# Minibinder swaps against an HTH iclR-type domain-containing protein

The target is an HTH iclR-type domain-containing protein from Betaproteobacteria.

Target sequence: MTDRPAADQLDPNIAALLAQLWRAAAAGGRPWSLARLAKQSGLRMSTLLRGLNLLAELGLVQADIQADGRGRAWLSEEGLACCREWFAGADPS

Starting binder sequence: SEAIEKVIEKVEKAEGAADLKAAIEEVEKLFREAKEEFRKRSPKMSPEERKKALTLIVIIDQLLYDLVKKREAEEAAQ

In silico complex, binder last:
Amino acid sequence: MTDRPAADQLDPNIAALLAQLWRAAAAGGRPWSLARLAKQSGLRMSTLLRGLNLLAELGLVQADIQADGRGRAWLSEEGLACCREWFAGADPS
Amino acid sequence: SEAIEKVIEKVEKAEGAADLKAAIEEVEKLFREAKEEFRKRSPKMSPEERKKALTLIVIIDQLLYDLVKKREAEEAAQ
């Protein structure tokens, strides 16, 4: 395991996904599609889906995924509280 | 935390089909328990504690993924 993250550092893929979910929440309006989240985060769809599933199991993300694999995802109330703290003071350029 | 590190070390040493099967079962149990504990305790955790807990859970998830891929590769080679 050459790149196991330190206990106080998030996995880069999870961090990228959370940053885009947080950005979508800050923008307001309709939750972003899975395709948009993948594009904005730079993650492959398979990586995105694995990350979303884990975050949903932990109660940080909610999703509406259709039988054909299309859908949308957004931060739950708990996820918003976490991201508000984890990304506090961050100013996206 | 120390118990999790011991499991990770044991799993990293696992070789062969029988060792892999046992390691996967142990990591799956640890993963389920960690996720459940996170959901129960997360509202009472500090932001730093939640971040550490999430980081550890992601490490376990990646370990499980790697073990399953290793098992699949060995099965394909048979």
């Amino acid at each position: 395991m050459t790149d196991r993250p330190a206990a106080d550092q998030l996995d880069p893929n999870i961090a990228a996904l959370l940053a885009q979910l947080w950005r979508a929440a800050a923008a307001g309006g309709r939750p972003w599609s899975l395709a948009r989240l993948a594009k904005q985060s730079g993650l492959r769809m398979s990586t995105l889906l694995r990350g979303l599933n884990l975050l949903a199991e932990l109660g940080l993300v909610q999703a509406d995924i259709q039988a054909d694999g299309r859908g949308r995802a957004w931060l739950s109330e708990e996820g918003l509280a976490c991201c508000r703290e984890w990304f506090a003071g961050a100013d996206p350029s | 935390s120390e118990a999790i590190e011991k499991v990770i070390e044991k799993v990293e040493k696992a070789e062969g089909a029988a060792d892999l099967k046992a390691a996967i079962e142990e990591v799956e149990k640890l993963f389920r328990e960690a996720k459940e504990e996170f959901r129960k305790r997360s509202p009472k955790m500090s932001p730093e504690e939640r971040k550490k807990a999430l980081t550890l859970i992601v490490i376990i998830d990646q370990l499980l993924y790697d073990l399953v891929k290793k098992r699949e590769a060995e099965e394909a080679a048979q």

All structures and binding changes here are computed predictions, not lab measurements.

## Lysines around the interface

Step 1 applies K35->E to the starting design, the first baseline. K35, on binder helix 2, lies against target E57 and L58 and forms a salt bridge with E57. Predicted binding drops, and K35 stays. The glutamate still touches target L58 but sits close to E57, so the likely cost is an attraction turned into a repulsion.

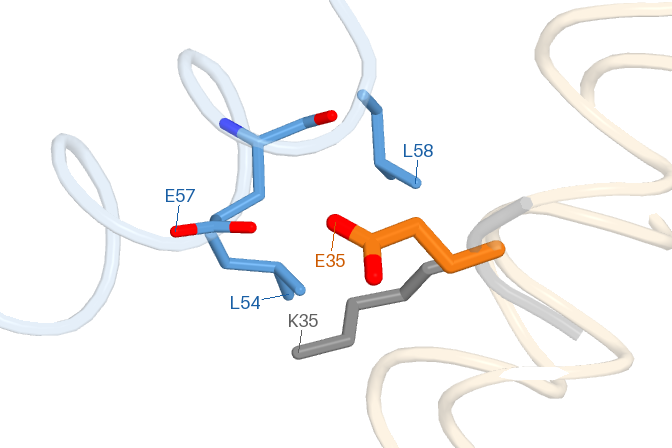
K35->E beside target L54, E57 and L58, with the old side chain in gray, the new one in orange and target residues in blue. Only one of the repeated predictions is pictured each time, with dashes for its possible hydrogen bonds; some don't hold up in repeat predictions, and the text doesn't count them.

Step 2 is K52->E on binder helix 3, where the lysine only grazes target A7 and D8. The swap keeps predicted affinity at baseline and is set aside. The glutamate finds no lasting contact, and there was probably little to lose.

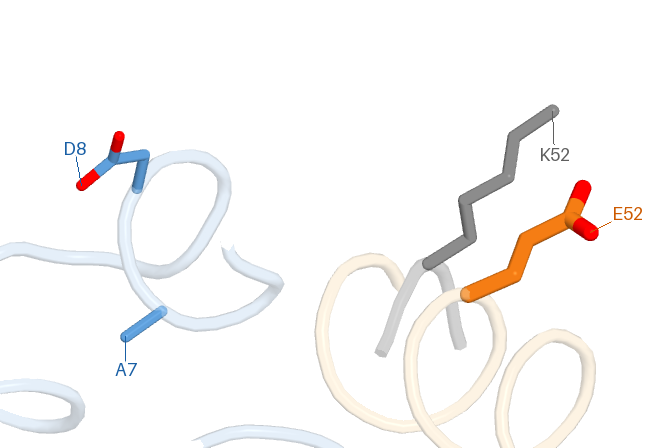
K52->E near target A7 and D8.

Step 3 is K44->S on binder helix 2, replacing a lysine with no stable partner on the target. Computationally, this binder binds comparably to the baseline, which stands. Serine makes no stable contact either, consistent with a position outside the interface.

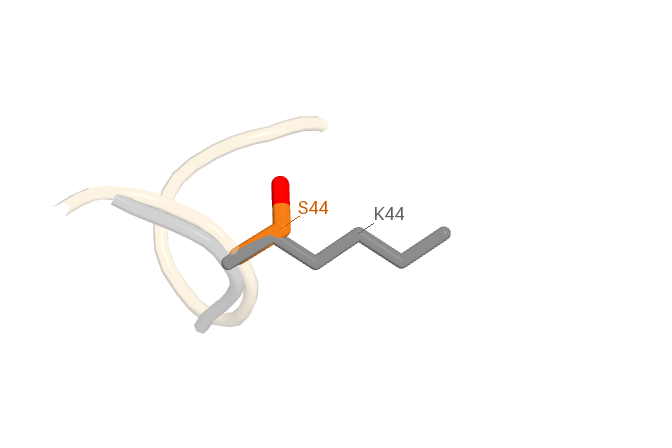
K44->S, with no target residue close enough to draw.

## The target's N-terminal loop and neighboring helices

Step 4 is I59->Y on binder helix 3, replacing an isoleucine with no stable partner on the target. Predicted binding rises, and Y59 enters the baseline. The tyrosine lies against target T2, R4 and P5. Its longer, aromatic side chain apparently reaches a stretch of loop that isoleucine cannot, offering it a flat surface to rest on.

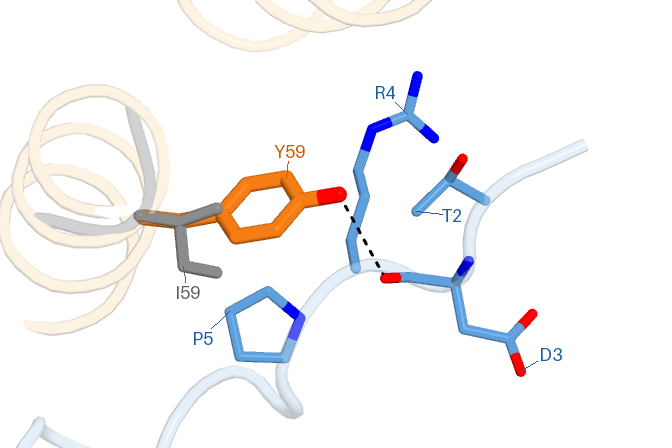
I59->Y with target T2, D3, R4 and P5.

Step 5 repeats K52->E on the new baseline, where the lysine rests against target A7. The swap leaves modelled affinity where it was and is not kept. Glutamate touches the same alanine, suggesting that this small contact is indifferent to charge.

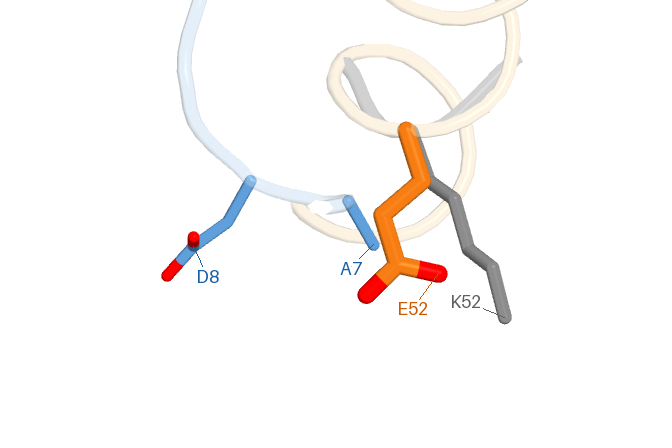
K52->E in the Y59 binder, near target A7 and D8.

Step 6 is V58->F on binder helix 3, where the valine sits against target D11 and I14. The variant is predicted to bind less favorably than the baseline, so V58 stays. The ring keeps target I14 and reaches target L54 and L55, but leaves D11. Binder Q62 also loses the hydrogen bond it makes to target D11 in the baseline. The added bulk may disturb the fit around that aspartate.

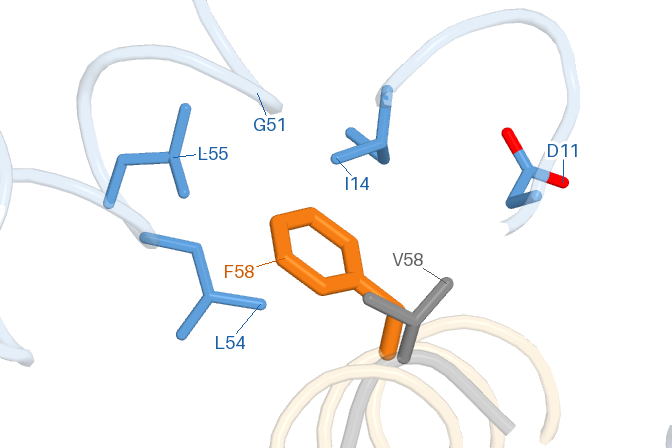
V58->F among target D11, I14, G51, L54 and L55.

## The rim of the site

Step 7 pairs I8->W with P47->E. In the baseline, I8 on binder helix 1 touches target R4, while P47 on helix 3 touches target E85 and hydrogen-bonds through its backbone to target W86. Predicted binding stays level, and neither swap is kept.

The tryptophan covers target R4 and P5. The glutamate touches target E85 and W86, bringing like charges together at E85. Binder L54 loses target L55, and binder Y59 loses target R4. Gains and losses may cancel, but the two swaps cannot be judged separately.

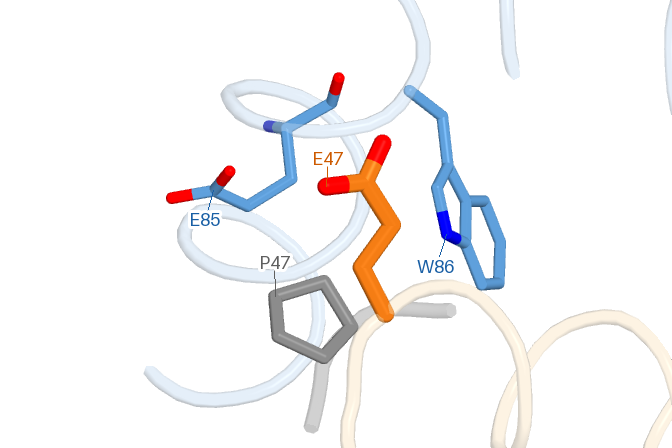
P47->E beside target E85 and W86.

Step 8 is R39->K on binder helix 2. The arginine hydrogen-bonds to the backbone of target E57 and touches target L58 and G59. The swap holds predicted affinity at baseline, and R39 stays. Lysine retains only the L58 contact, so the backbone hydrogen bond seems to contribute little.

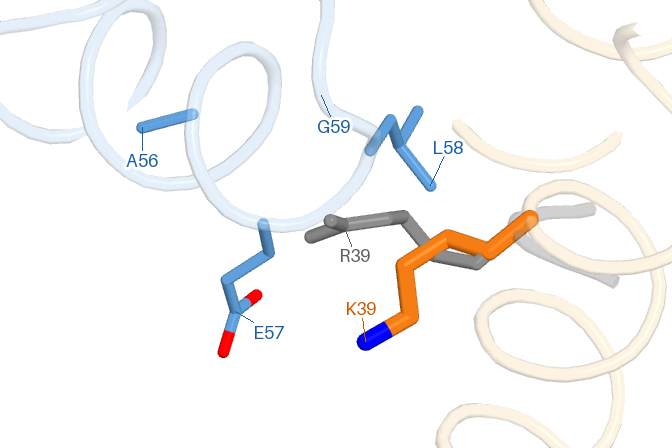
R39->K along target A56, E57, L58 and G59.

## The target's leucine patch and its borders

Step 9 combines R50->K and L54->H on binder helix 3. Binder R50 touches target C82, and binder L54 nestles among target L10, L55 and W86. Computationally, the variant binds far less favorably than the baseline, and both swaps are discarded.

The binder shifts on the target. The lysine forms a salt bridge with target E78, and the histidine meets target L58, L60 and W86. Binder T55 and Y59 pick up contacts along the target's N-terminal loop, but binder F38 and R39 lose target L58, and R39 loses its hydrogen bond. A polar histidine in a hydrophobic cluster is a plausible cause, though neither swap is tested alone.

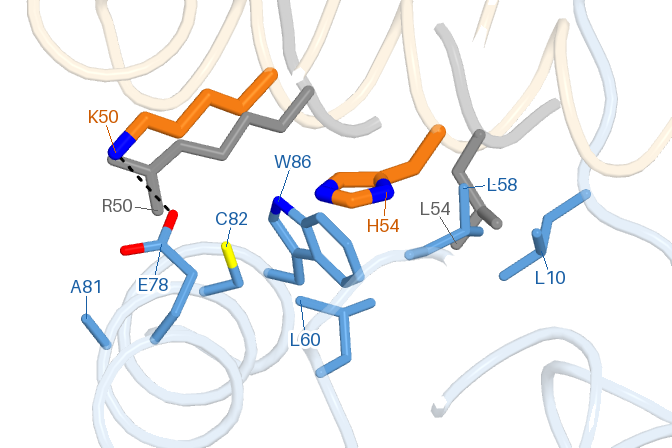
L54->H and R50->K with target L10, L58, L60, E78, C82 and W86.

Step 10 combines F38->I and Q62->H. F38, on binder helix 2, covers target L58 and L60, and Q62, on helix 3, hydrogen-bonds to target D11. Predicted binding drops, so the baseline stands.

Isoleucine reaches only target L58, and histidine merely brushes target D11. Helix 3 gains a few contacts, but helix 2 loosens: binder F31 loses target L54, K35 loses target L58, and R39 loses its bond to the target backbone. The missing aromatic cover, the missing D11 hydrogen bond or both could be responsible.

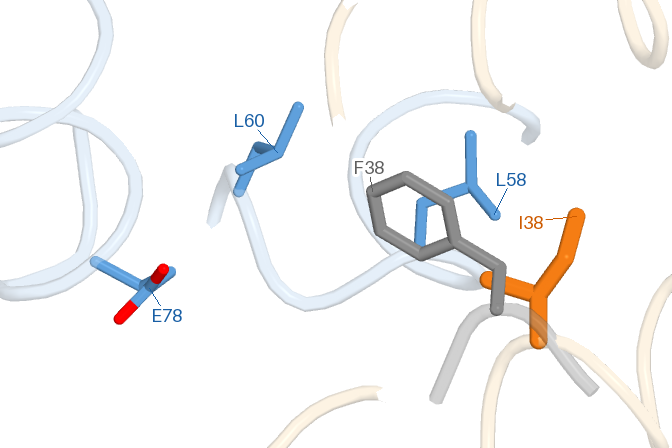
F38->I near target L58, L60 and E78.

Step 11 combines P47->H and Y65->Q, toward opposite ends of binder helix 3. The proline contacts target E85 and W86, and the tyrosine leans on target R50. Together they keep expected affinity at baseline, and neither is carried forward. Histidine preserves the proline's contacts and adds target A81, while glutamine touches and hydrogen-bonds to target R50. Both seem to be adequate substitutes whose extra contacts add little.

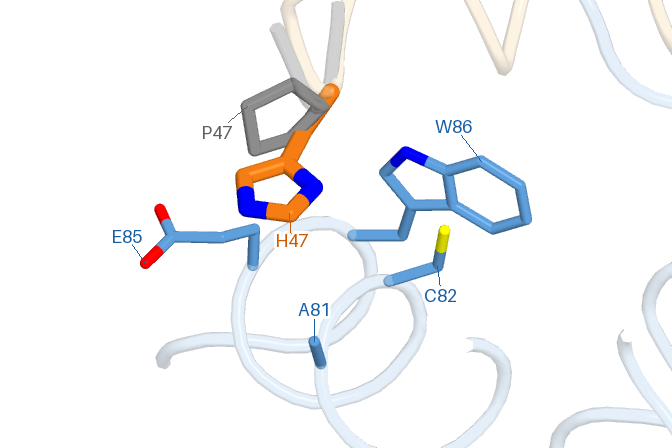
P47->H with target A81, C82, E85 and W86.

Step 12 combines S42->F and Q62->N. S42, on binder helix 2, hydrogen-bonds to target E78, as Q62 does to target D11. The variant is computed to bind more favorably, and both swaps enter the baseline.

Phenylalanine gives up the serine's hydrogen bond and settles against target L60, E78 and C82, while asparagine keeps the bond to target D11. Extending the nonpolar contact out from the leucine patch is the likelier source of the gain, although this step alone cannot separate the swaps.

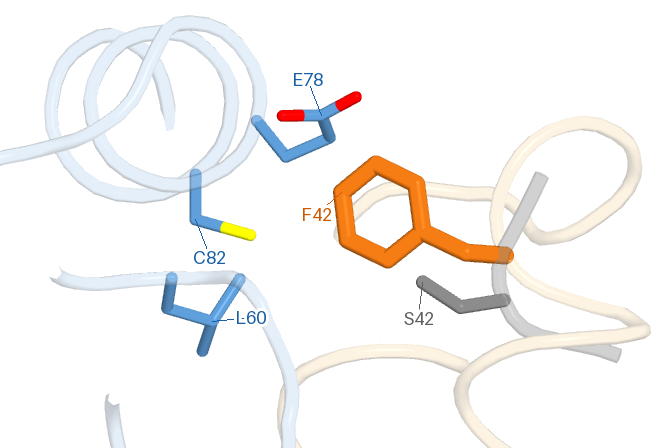
S42->F with target L60, E78 and C82.

## The surface around target D11, R50 and L58

Step 13 is Y65->H, replacing the tyrosine that leans on target R50. Predicted binding stays level, and Y65 remains. Histidine rests on the same arginine, so a smaller ring appears sufficient.

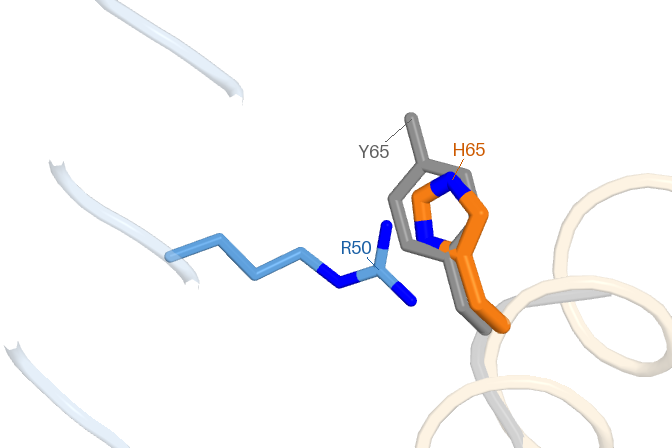
Y65->H beside target R50.

Step 14 is V58->T, at the valine touching target D11 and I14. The swap keeps modelled affinity at baseline and is not adopted. Threonine holds both contacts, and binder T55 gains a hydrogen bond to the backbone of target Q9. Threonine has nearly the shape of valine, so alongside the phenylalanine result this suggests that size matters more here than strict hydrophobicity.

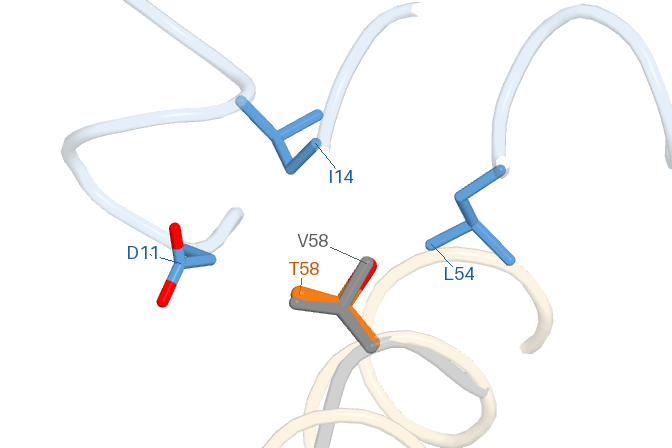
V58->T among target D11, I14 and L54.

Step 15 is D61->S on binder helix 3. The aspartate forms a salt bridge with target R50 and touches target L54. Computationally, the variant binds comparably to the baseline, and D61 stays. Serine loses the leucine contact but hydrogen-bonds to the arginine, which may make up for the lost charge pair.

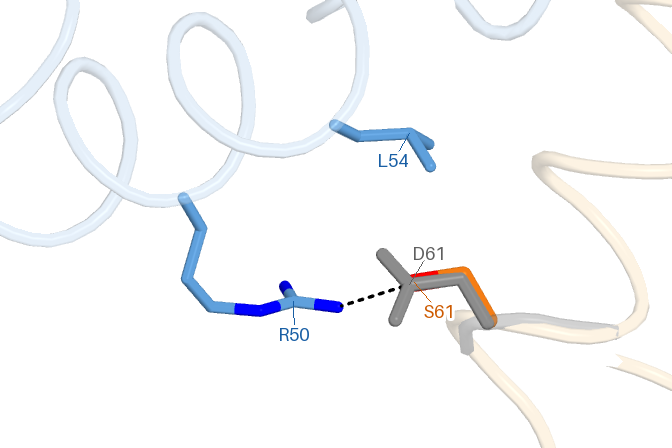
D61->S near target R50 and L54.

Step 16 is N62->Q, restoring the starting residue where asparagine hydrogen-bonds to target D11. Predicted binding holds level, and N62 remains. Glutamine makes the same bond; binder T55 gains a hydrogen bond to the backbone of target Q9, and binder D61 loses target L54. Since either amide serves with binder F42 present, the gain in step 12 most likely belongs to S42->F.

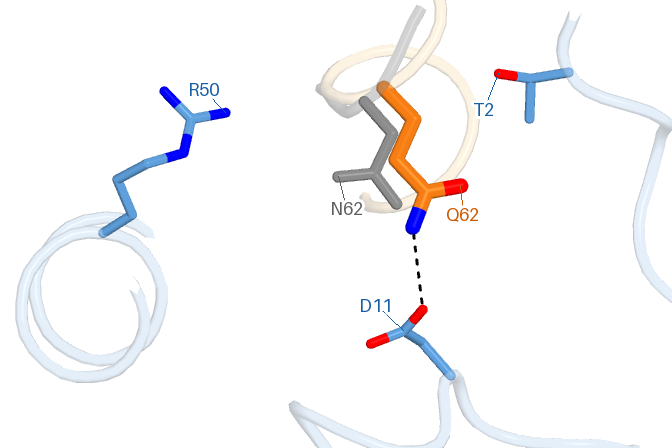
N62->Q with target T2, D11 and R50.

Step 17 combines F38->Y and Y65->L. The phenylalanine covers target L58 and L60, and the tyrosine touches target R50. The pair leaves predicted affinity at baseline and is set aside. Binder Y38 keeps only target L58, binder L65 still touches target R50, and binder I8 loses target R4. Position 38 can apparently give up target L60, perhaps because binder F42 now covers it too.

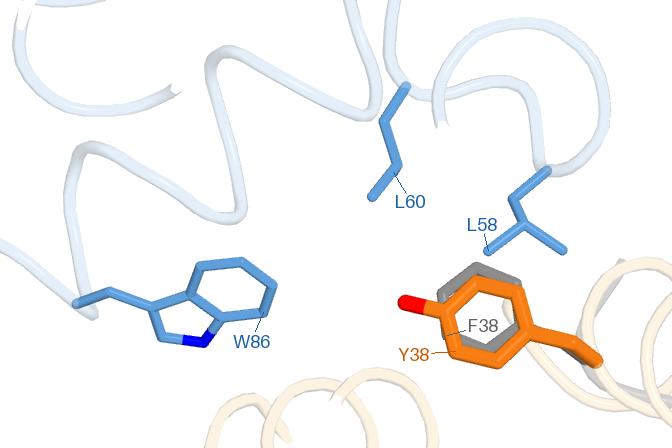
F38->Y near target L58, L60 and W86.

Step 18 is I57->L on binder helix 3, where the isoleucine touches target L54 and L58. The variant is predicted to bind more favorably and becomes the baseline.

The leucine itself touches only target L58, so its own contacts do not explain the gain. Elsewhere, binder L54 gains target L60, V58 gains target L54, and Y59 hydrogen-bonds to the backbone of target T2, while binder F31 loses target L54 and K51 loses target L10. Moving the side chain's branch point away from the backbone may let the helix seat better.

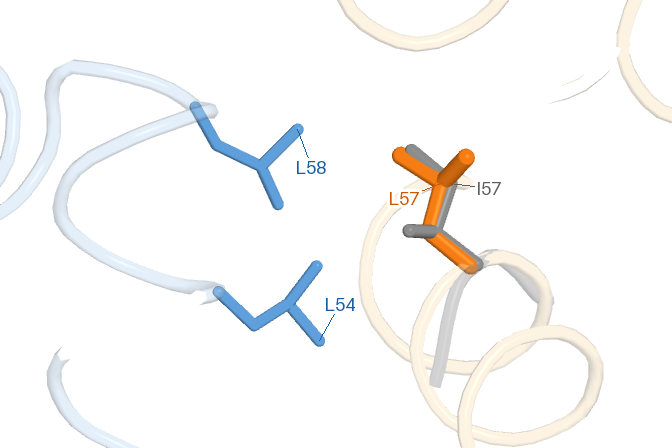
I57->L beside target L54 and L58.

## The whole interface

The best design carries S42->F, I57->L, I59->Y and Q62->N. It is predicted to bind far better than the starting design, and its interface is modelled with confidence.

Final binder sequence: SEAIEKVIEKVEKAEGAADLKAAIEEVEKLFREAKEEFRKRFPKMSPEERKKALTLLVYIDNLLYDLVKKREAEEAAQ

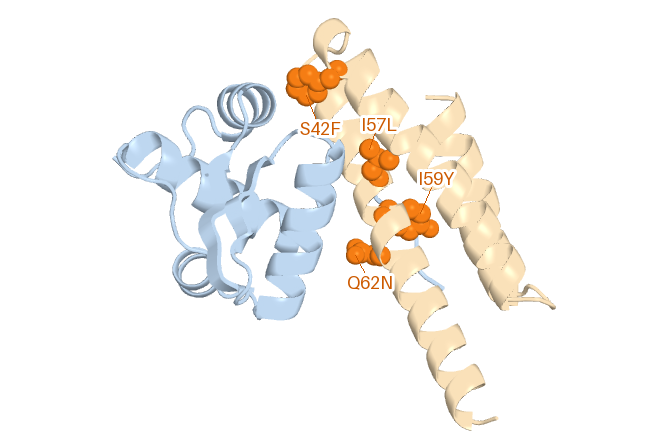
The final complex, with the target in pale blue, the binder in pale orange and the side chains that differ from the start as orange spheres.

The predictions favor a hydrophobic center, with binder F38, F42, L54 and L57 covering target L10, L55, L58, L60, C82 and W86. Phenylalanine is preferred to serine at binder position 42, and leucine to isoleucine at 57. Beside this center, they favor a small branched side chain at 58, a tyrosine at 59 to reach the target's N-terminal loop, and a lysine at 35 opposite target E57. Either amide at 62 serves target D11. Binder positions 8, 39, 44, 47, 52, 61 and 65 tolerate the swaps tried, with no predicted gain.

The predictions disfavor a negative charge at binder position 35 and a bulky ring at 58. They also argue against F38->I with Q62->H and, most strongly, R50->K with L54->H, though each of these is judged only as a pair.